Interviewer: The target is a bacterial helix-turn-helix domain-containing protein: MESQTAYKLLFTDYPDVVNVEQMCEMLGGICDKTAYRLLKSGKIKSFIVGRRYRIPKLNILEYLDLIEKSTA

The starting nanobody is: EVQVVESGGGLVQPGGSLRLSCAASGFGPGEVIPMMGWYRQAPGNQHERVAIITPVGNTAYPDSVKGRFTISRDNAKNTGYLQMNSLKSEDTAVYYCATRSIDGDAHLTRYWGQGTQVTVSS

Predicted complex (target, then binder):
């Protein structure tokens, strides 16, 4: 298991919970269609507050396989 | 078809420097690369991650290479680089470039190069 502190340094300028625009930037400039597909499919876990997605940064890191899932 | 090709390996004296390059090509429209990384494997050992870089330029290194290795990327060319300074004999390994891509269907795919040998010896 790699240190989660090292992975948190990968996106230090981003808050712990991001919006869709920030997630797109973090993933290399994916288009909105791909971003919403990731969120609606549950490939990146998120929640909705108001009419906007809220995405925990750690869930983006899990998607990128940068941290172990909770079973470790 | 996606291809990942490493170059820049070779024989170098302890304390020397090498710069590895990773050329990635063949990505489809809208496909992005959220992660590029360098891994190494010495005989009898498992792969060790030695550097990763995000599209926005954030990097991470294990303690074994921190301060000596620097990863960079040119997003326009889908090319990554590993500058290795102050090389030690324990850095001897095959170095692999790996990328992760996201396609239009939101599939995450990992691509590996064939590896380039780095040998550090007197």
């Amino acid at each position: 298991m790699e240190s989660q502190t090292a992975y948190k340094l990968l996106f230090t300028d981003y808050p712990d919970v991001v919006n869709v625009e920030q997630m797109c930037e973090m993933l290399g400039g994916i288009c909105d269609k791909t971003a919403y597909r990731l969120l609606k499919s549950g490939k990146i876990k998120s929640f909705i507050v108001g009419r906007r997605y809220r995405i925990p940064k750690l869930n983006i890191l899990e998607y990128l396989d940068l941290i172990e899932k909770s079973t470790a | 078809e996606v291809q990942v090709v490493e170059s820049g390996g070779g024989l170098v004296q302890p304390g020397g420097s090498l710069r590895l390059s990773c050329a990635a090509s063949g990505f489809g429209p809208g496909e992005v690369i959220p992660m590029m990384g360098w891994y190494r494997q010495a005989p009898g050992n498992q792969h060790e991650r030695v550097a990763i870089i995000t599209p926005v330029g954030n990097t991470a290194y294990p303690d074994s290479v921190k301060g000596r290795f620097t990863i960079s990327r040119d997003n326009a060319k889908n090319t990554g680089y590993l500058q290795m300074n102050s090389l030690k004999s324990e850095d001897t390994a095959v170095y692999y470039c790996a990328t992760r891509s996201i396609d239009g269907d939101a599939h995450l795919t990992r691509y590996w190069g064939q590896g380039t040998q780095v040998t550090v010896s007197s």

Designer: All structures and binding changes here are computational predictions, not measurements.

Interviewer: How does the first mutant, N58D/R100L, compare with the start?

Designer: It is predicted to bind better and becomes the reference, the design that later mutants build on. In CDR2, Asn58 rests against target Leu10, whereas Asp58 hydrogen-bonds to the target's loop backbone at Phe11 and Thr12. In CDR3, Leu100 keeps arginine's contact with target Leu64 but loses the hydrogen bond to its backbone and the contact with Asp65. Neither substitution can be credited alone.

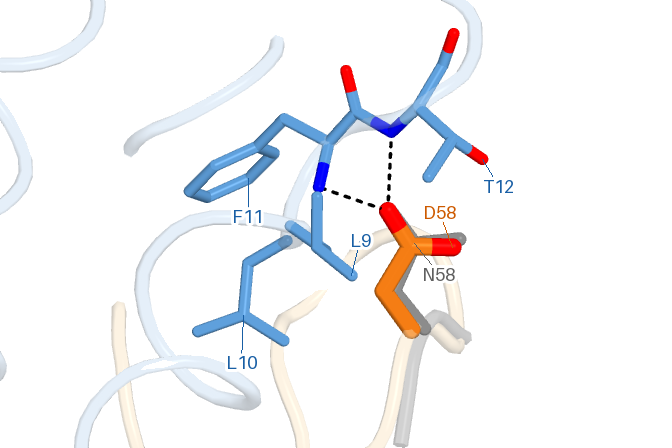
N58D near target Leu10, Phe11 and Thr12, with the old side chain gray, the new one orange and target residues blue. Throughout, dashed lines are the polar contacts of just the one model drawn; the discussion ignores those that don't recur across predictions.

Interviewer: What about reversing that CDR2 charge with D58K?

Designer: Predicted affinity is lower. Lysine forms a salt bridge with target Asp13 but gives up the backbone hydrogen bonds, and binder Val56 loses target Phe11. The new charge pair apparently cannot repay those losses.

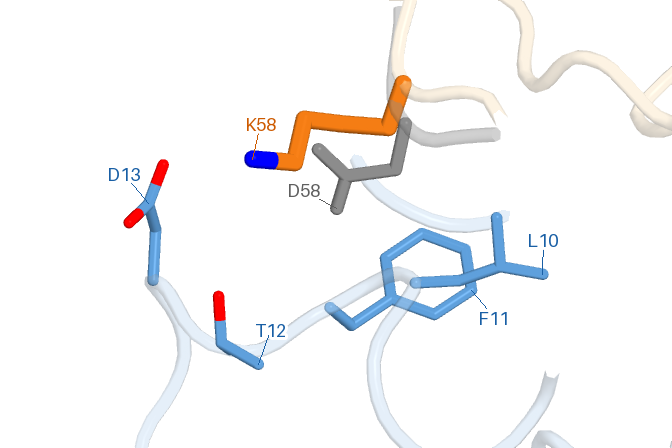
D58K beside target Phe11, Thr12 and Asp13.

Interviewer: And D103Q, in CDR3?

Designer: It ranks about the same, so the reference stays. Either side chain only grazes target Thr34. Nearby, binder Asp105 loses its salt bridge to target Arg37 and binder Ala106 its hydrogen bond to target Lys43, without evident cost.

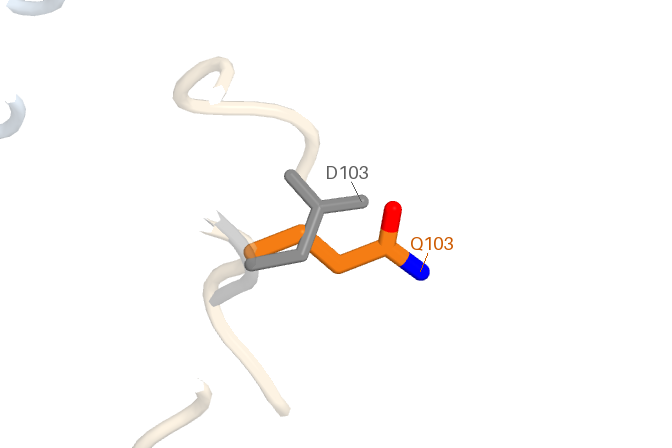
D103Q, with no target residue near enough to show.

Interviewer: Back in CDR2, what does D58L do?

Designer: It is predicted to be harmful. Leucine lies against target Leu10, but its hydrocarbon side chain cannot hydrogen-bond to the Phe11 and Thr12 backbone, which probably explains the drop.

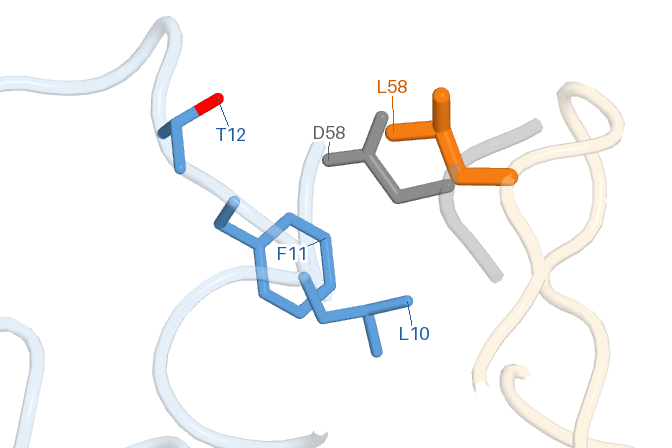
D58L with target Leu10, Phe11 and Thr12.

Interviewer: How does D105E fare in CDR3?

Designer: Predicted affinity is essentially unchanged. Glutamate is longer but carries the same charge, and it preserves the salt bridge to Arg37 on a target helix.

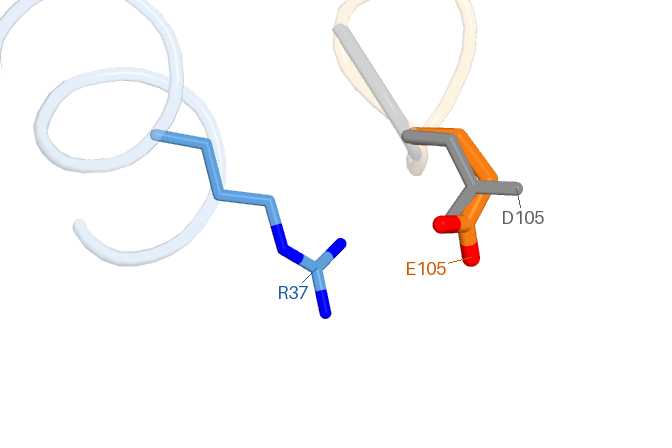
D105E next to target Arg37.

Interviewer: What about P55L/H107W, spanning CDR2 and CDR3?

Designer: The pair ranks worse. Leu55 meets target Gly28 as proline does, and Trp107, like histidine, only brushes target Lys43. Both side chains grow, but the contacts do not explain the decline or say which is responsible.

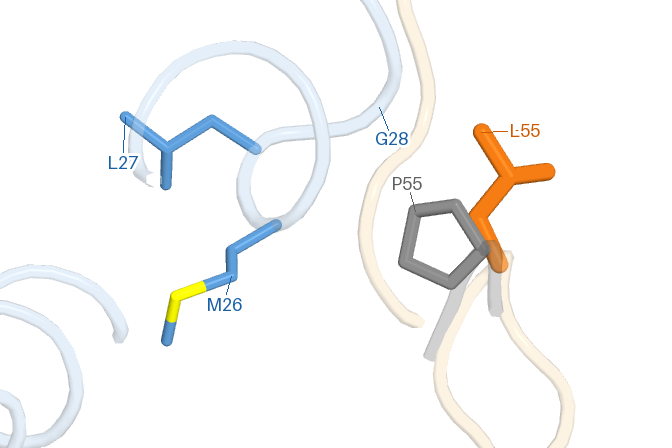
P55L beside target Met26, Leu27 and Gly28.

Interviewer: And P34D/A60R, in CDR1 and CDR2?

Designer: That mutant is predicted to bind far worse. In the reference, Pro34 sits against target Leu27 and Leu64, and Ala60 against target Tyr7. Charges may be costly at these hydrophobic spots, but the mutant cannot be placed reliably on the target, so its contacts are unknown.

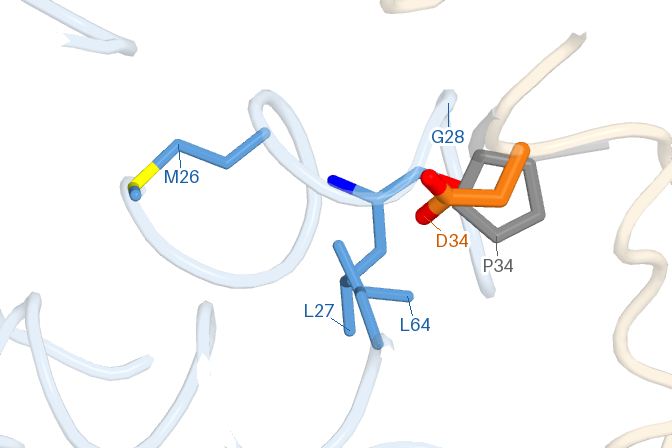
P34D laid onto the reference's pose, near target Leu27 and Leu64.

Interviewer: What happens with H107W alone?

Designer: It is predicted to be harmless, with no gain. Histidine's glancing contact with target Lys43 goes, and tryptophan finds no lasting partner. This points to P55L as the likely problem in the earlier pair.

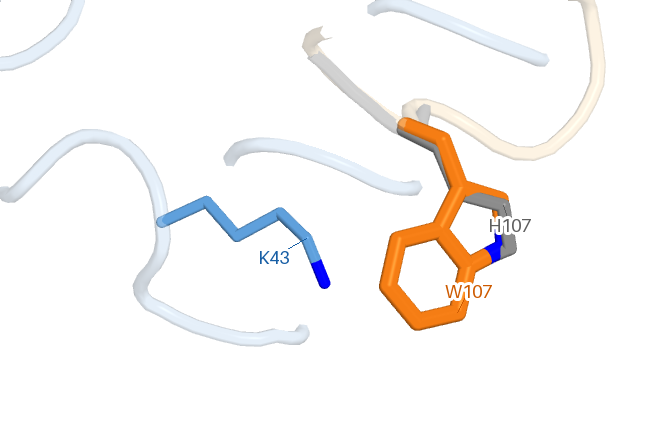
H107W with target Lys43.

Interviewer: How about I52L, in CDR2?

Designer: The ranking hardly moves. Isoleucine touches target Tyr7, Leu10 and Leu66, while leucine keeps only Leu10, suggesting some latitude in hydrophobic shape here. Ile52 stays.

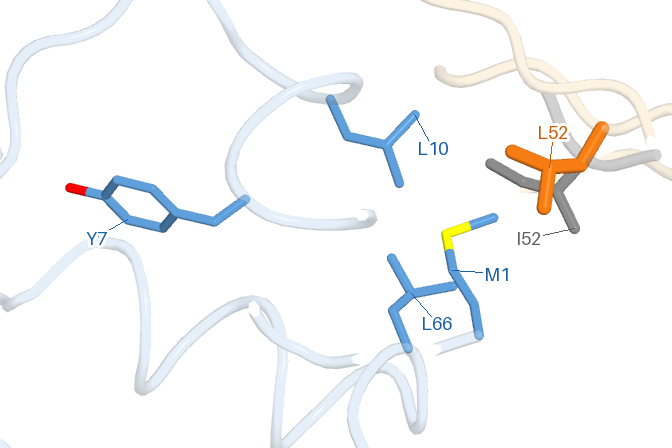
I52L among target Tyr7, Leu10 and Leu66.

Interviewer: And A60L, further along CDR2?

Designer: Predicted affinity is higher, and this mutant becomes the reference. Alanine contacts target Tyr7, whereas leucine reaches Thr5, Ala6 and Leu9 on a target helix, plus the adjoining Leu10. Covering more of that largely nonpolar surface plausibly outweighs binder Ile52 losing target Tyr7.

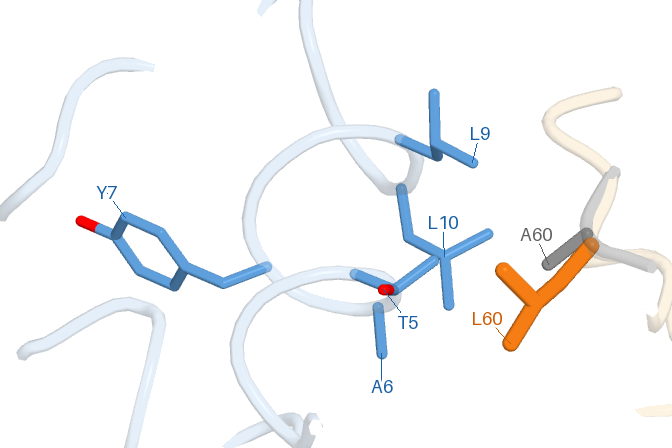
A60L against target Thr5, Ala6, Tyr7, Leu9 and Leu10.

Interviewer: What does P34A/V56L do in CDR1 and CDR2?

Designer: It ranks level with the new reference. Ala34 retains only a trace of proline's contact with target Leu27 and Leu64. Leu56 keeps valine's target partners, Phe11 and Tyr14, and adds Met26. The substitutions may offset each other, or each may matter little.

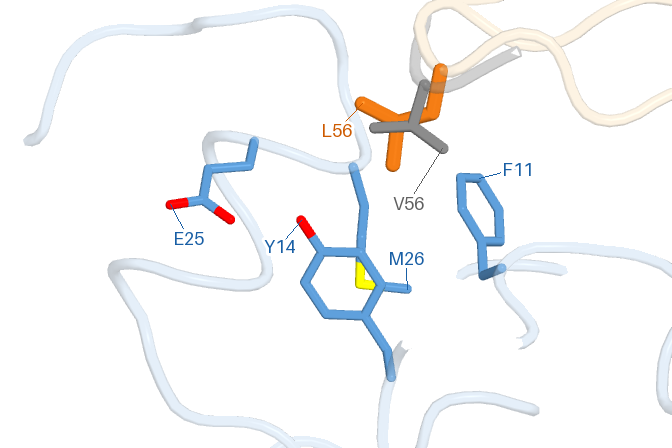
V56L near target Phe11, Tyr14 and Met26.

Interviewer: And V56E at that CDR2 position?

Designer: It is predicted to bind worse. Glutamate still meets target Phe11 but loses Tyr14, and binder Ile52 loses target Leu10. This aromatic patch seems to suit a nonpolar side chain better than a carboxylate, which prefers water.

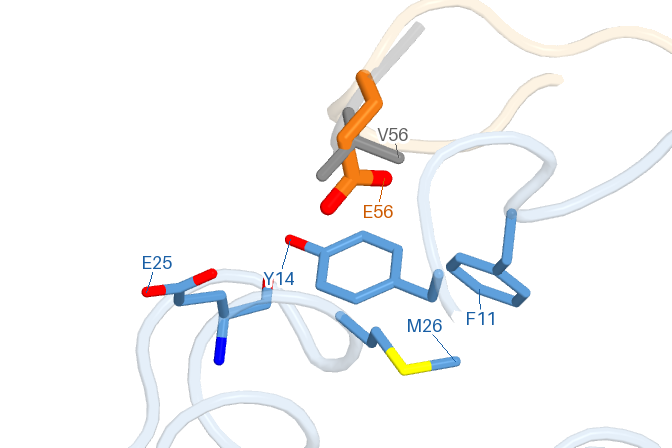
V56E near target Phe11, Tyr14 and Glu25.

Interviewer: What about D58W, also in CDR2?

Designer: Predicted affinity is far lower. Tryptophan spreads along the target loop from Leu10 to Asp13, but aspartate's backbone hydrogen bonds disappear, and binder Leu60 loses target Thr5. Broader contact seems a poor replacement for a compact polar fit.

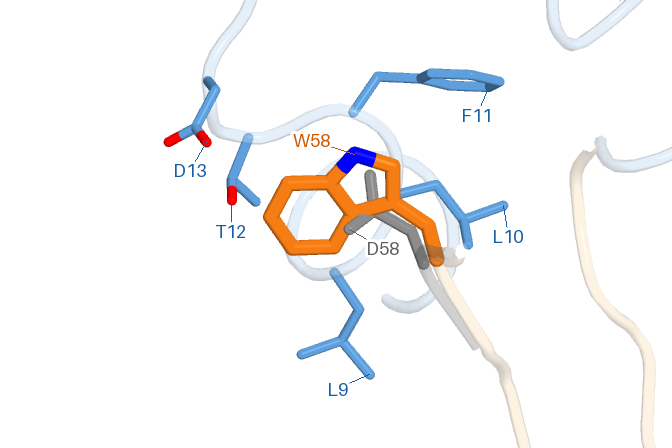
D58W along target Leu10, Phe11, Thr12 and Asp13.

Interviewer: How does V56Y/A106Q, in CDR2 and CDR3, compare?

Designer: It ranks far worse, and no trustworthy bound arrangement emerges. In the reference, Val56 lies against target Phe11 and Tyr14, while Ala106 nestles against target Arg37 and Leu38, its backbone hydrogen-bonding to Lys43. Larger side chains might crowd either site, but their effects cannot be separated.

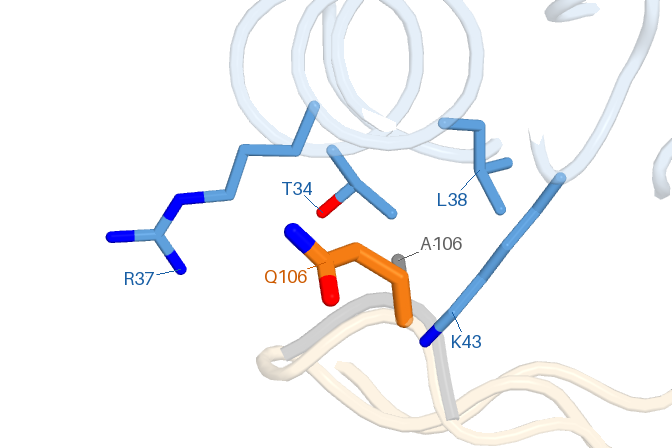
A106Q among target Thr34, Arg37, Leu38 and Lys43.

Interviewer: And P34I/A106G, in CDR1 and CDR3?

Designer: Together they are predicted to be harmless, though no improvement. Ile34 keeps proline's contacts with target Leu27 and Leu64. Gly106 loses alanine's packing against the target helix, and its backbone hydrogen-bonds to target Tyr63 instead of Lys43.

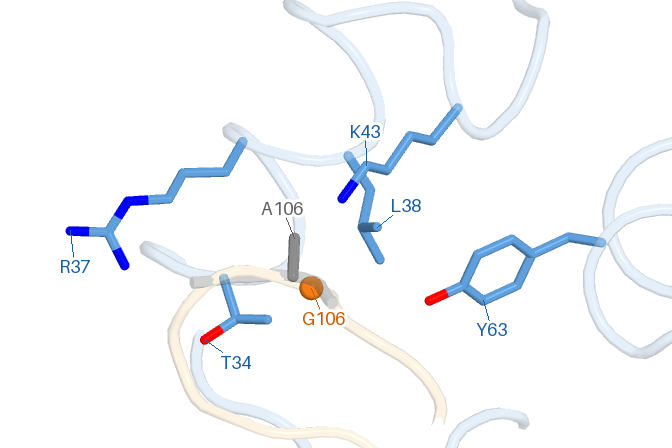
A106G with target Arg37, Leu38, Lys43 and Tyr63.

Interviewer: What about D58Q/A106G?

Designer: This pair is predicted to bind worse. Gly106 again bonds to target Tyr63. Gln58 keeps the hydrogen bonds to the target's Phe11 and Thr12 backbone and makes a further bond to Thr12, while binder Ile52 loses target Leu10 and Leu66. Since glycine is tolerated in the previous pair, suspicion falls on glutamine, without proof. Aspartate's short reach or charge may matter beyond hydrogen bonding alone.

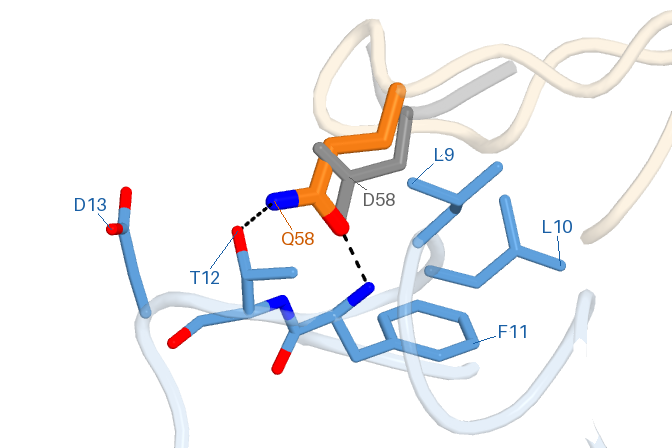
D58Q beside target Leu10, Phe11 and Thr12.

Interviewer: What does P34N do in CDR1?

Designer: Predicted affinity stays about the same. Asparagine remains against target Leu27 and Leu64 and adds hydrogen bonds to the target backbone at Met26 and Leu27. Those may merely repay the cost of taking an amide out of water. Pro34 stays.

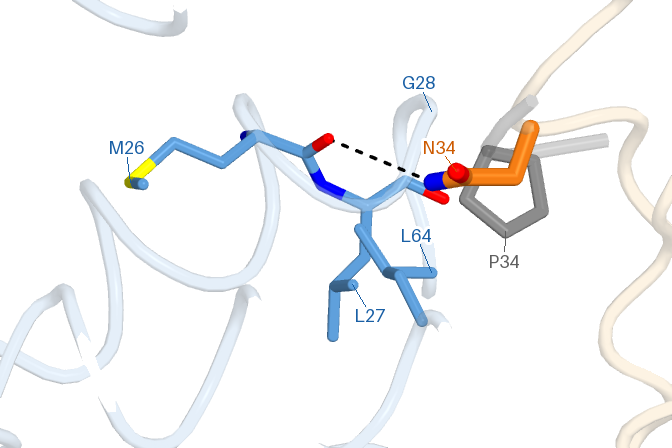
P34N with target Met26, Leu27 and Leu64.

Interviewer: And P55A, in CDR2?

Designer: It is predicted to be helpful and is carried into the reference. Proline presses against target Gly28, whereas alanine only skims Met26, Leu27 and Gly28. Binder Ile102 gains target Ile30, but that also happens in mutants that rank worse, so the contacts offer no clear explanation. Given the result with leucine, a small side chain may simply fit more easily.

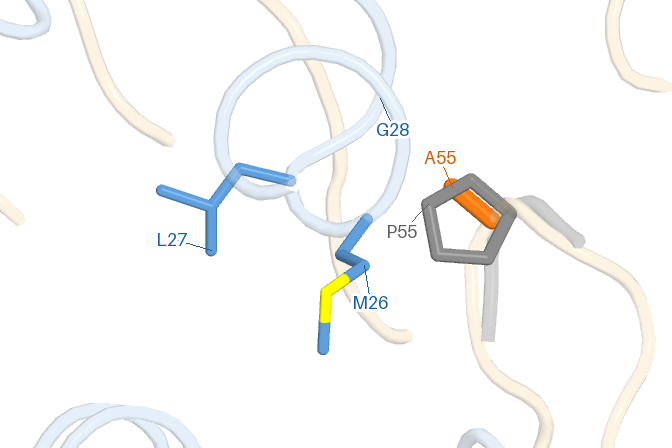
P55A beside target Met26, Leu27 and Gly28.

Interviewer: Which design ranks best overall?

Designer: The one carrying P55A/N58D/A60L/R100L. It is predicted to bind far better than the start, with a confidently modelled interface. Its sequence is: EVQVVESGGGLVQPGGSLRLSCAASGFGPGEVIPMMGWYRQAPGNQHERVAIITAVGDTLYPDSVKGRFTISRDNAKNTGYLQMNSLKSEDTAVYYCATLSIDGDAHLTRYWGQGTQVTVSS

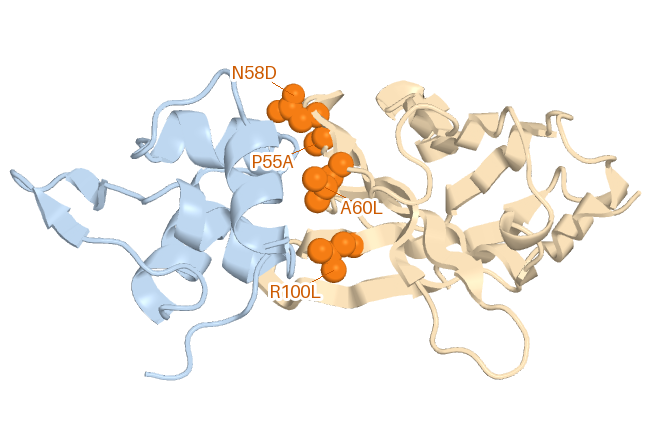
The final complex, with the target pale blue, the binder pale orange and side chains that differ from the start as orange spheres.

Interviewer: So what does this target want from a binder?

Designer: The predictions favor a CDR2 that combines a short acidic side chain with hydrophobic neighbors. Binder Asp58 hydrogen-bonds to the target's Phe11 and Thr12 backbone, Leu60 covers target Ala6, Leu9 and Leu10, and aliphatic residues at binder positions 52 and 56 meet target Leu10, Phe11 and Tyr14. Binder position 55 does best small.

Elsewhere, binder Pro34, Leu100 and Ile102 cover the target patch around Leu27, Tyr63 and Leu64, and binder Ala106 fits against target Arg37 and Leu38. Either acidic residue at binder position 105 pairs with that arginine, while the substitutions at 103 and 107 alone make little difference.

The predictions disfavor lysine or large hydrophobic residues at 58, glutamate at 56 and probably bulk at 55. P34D/A60R and V56Y/A106Q are strongly disfavored as pairs. Throughout, they favor matching each side chain's size and chemistry to its site over simply adding contacts.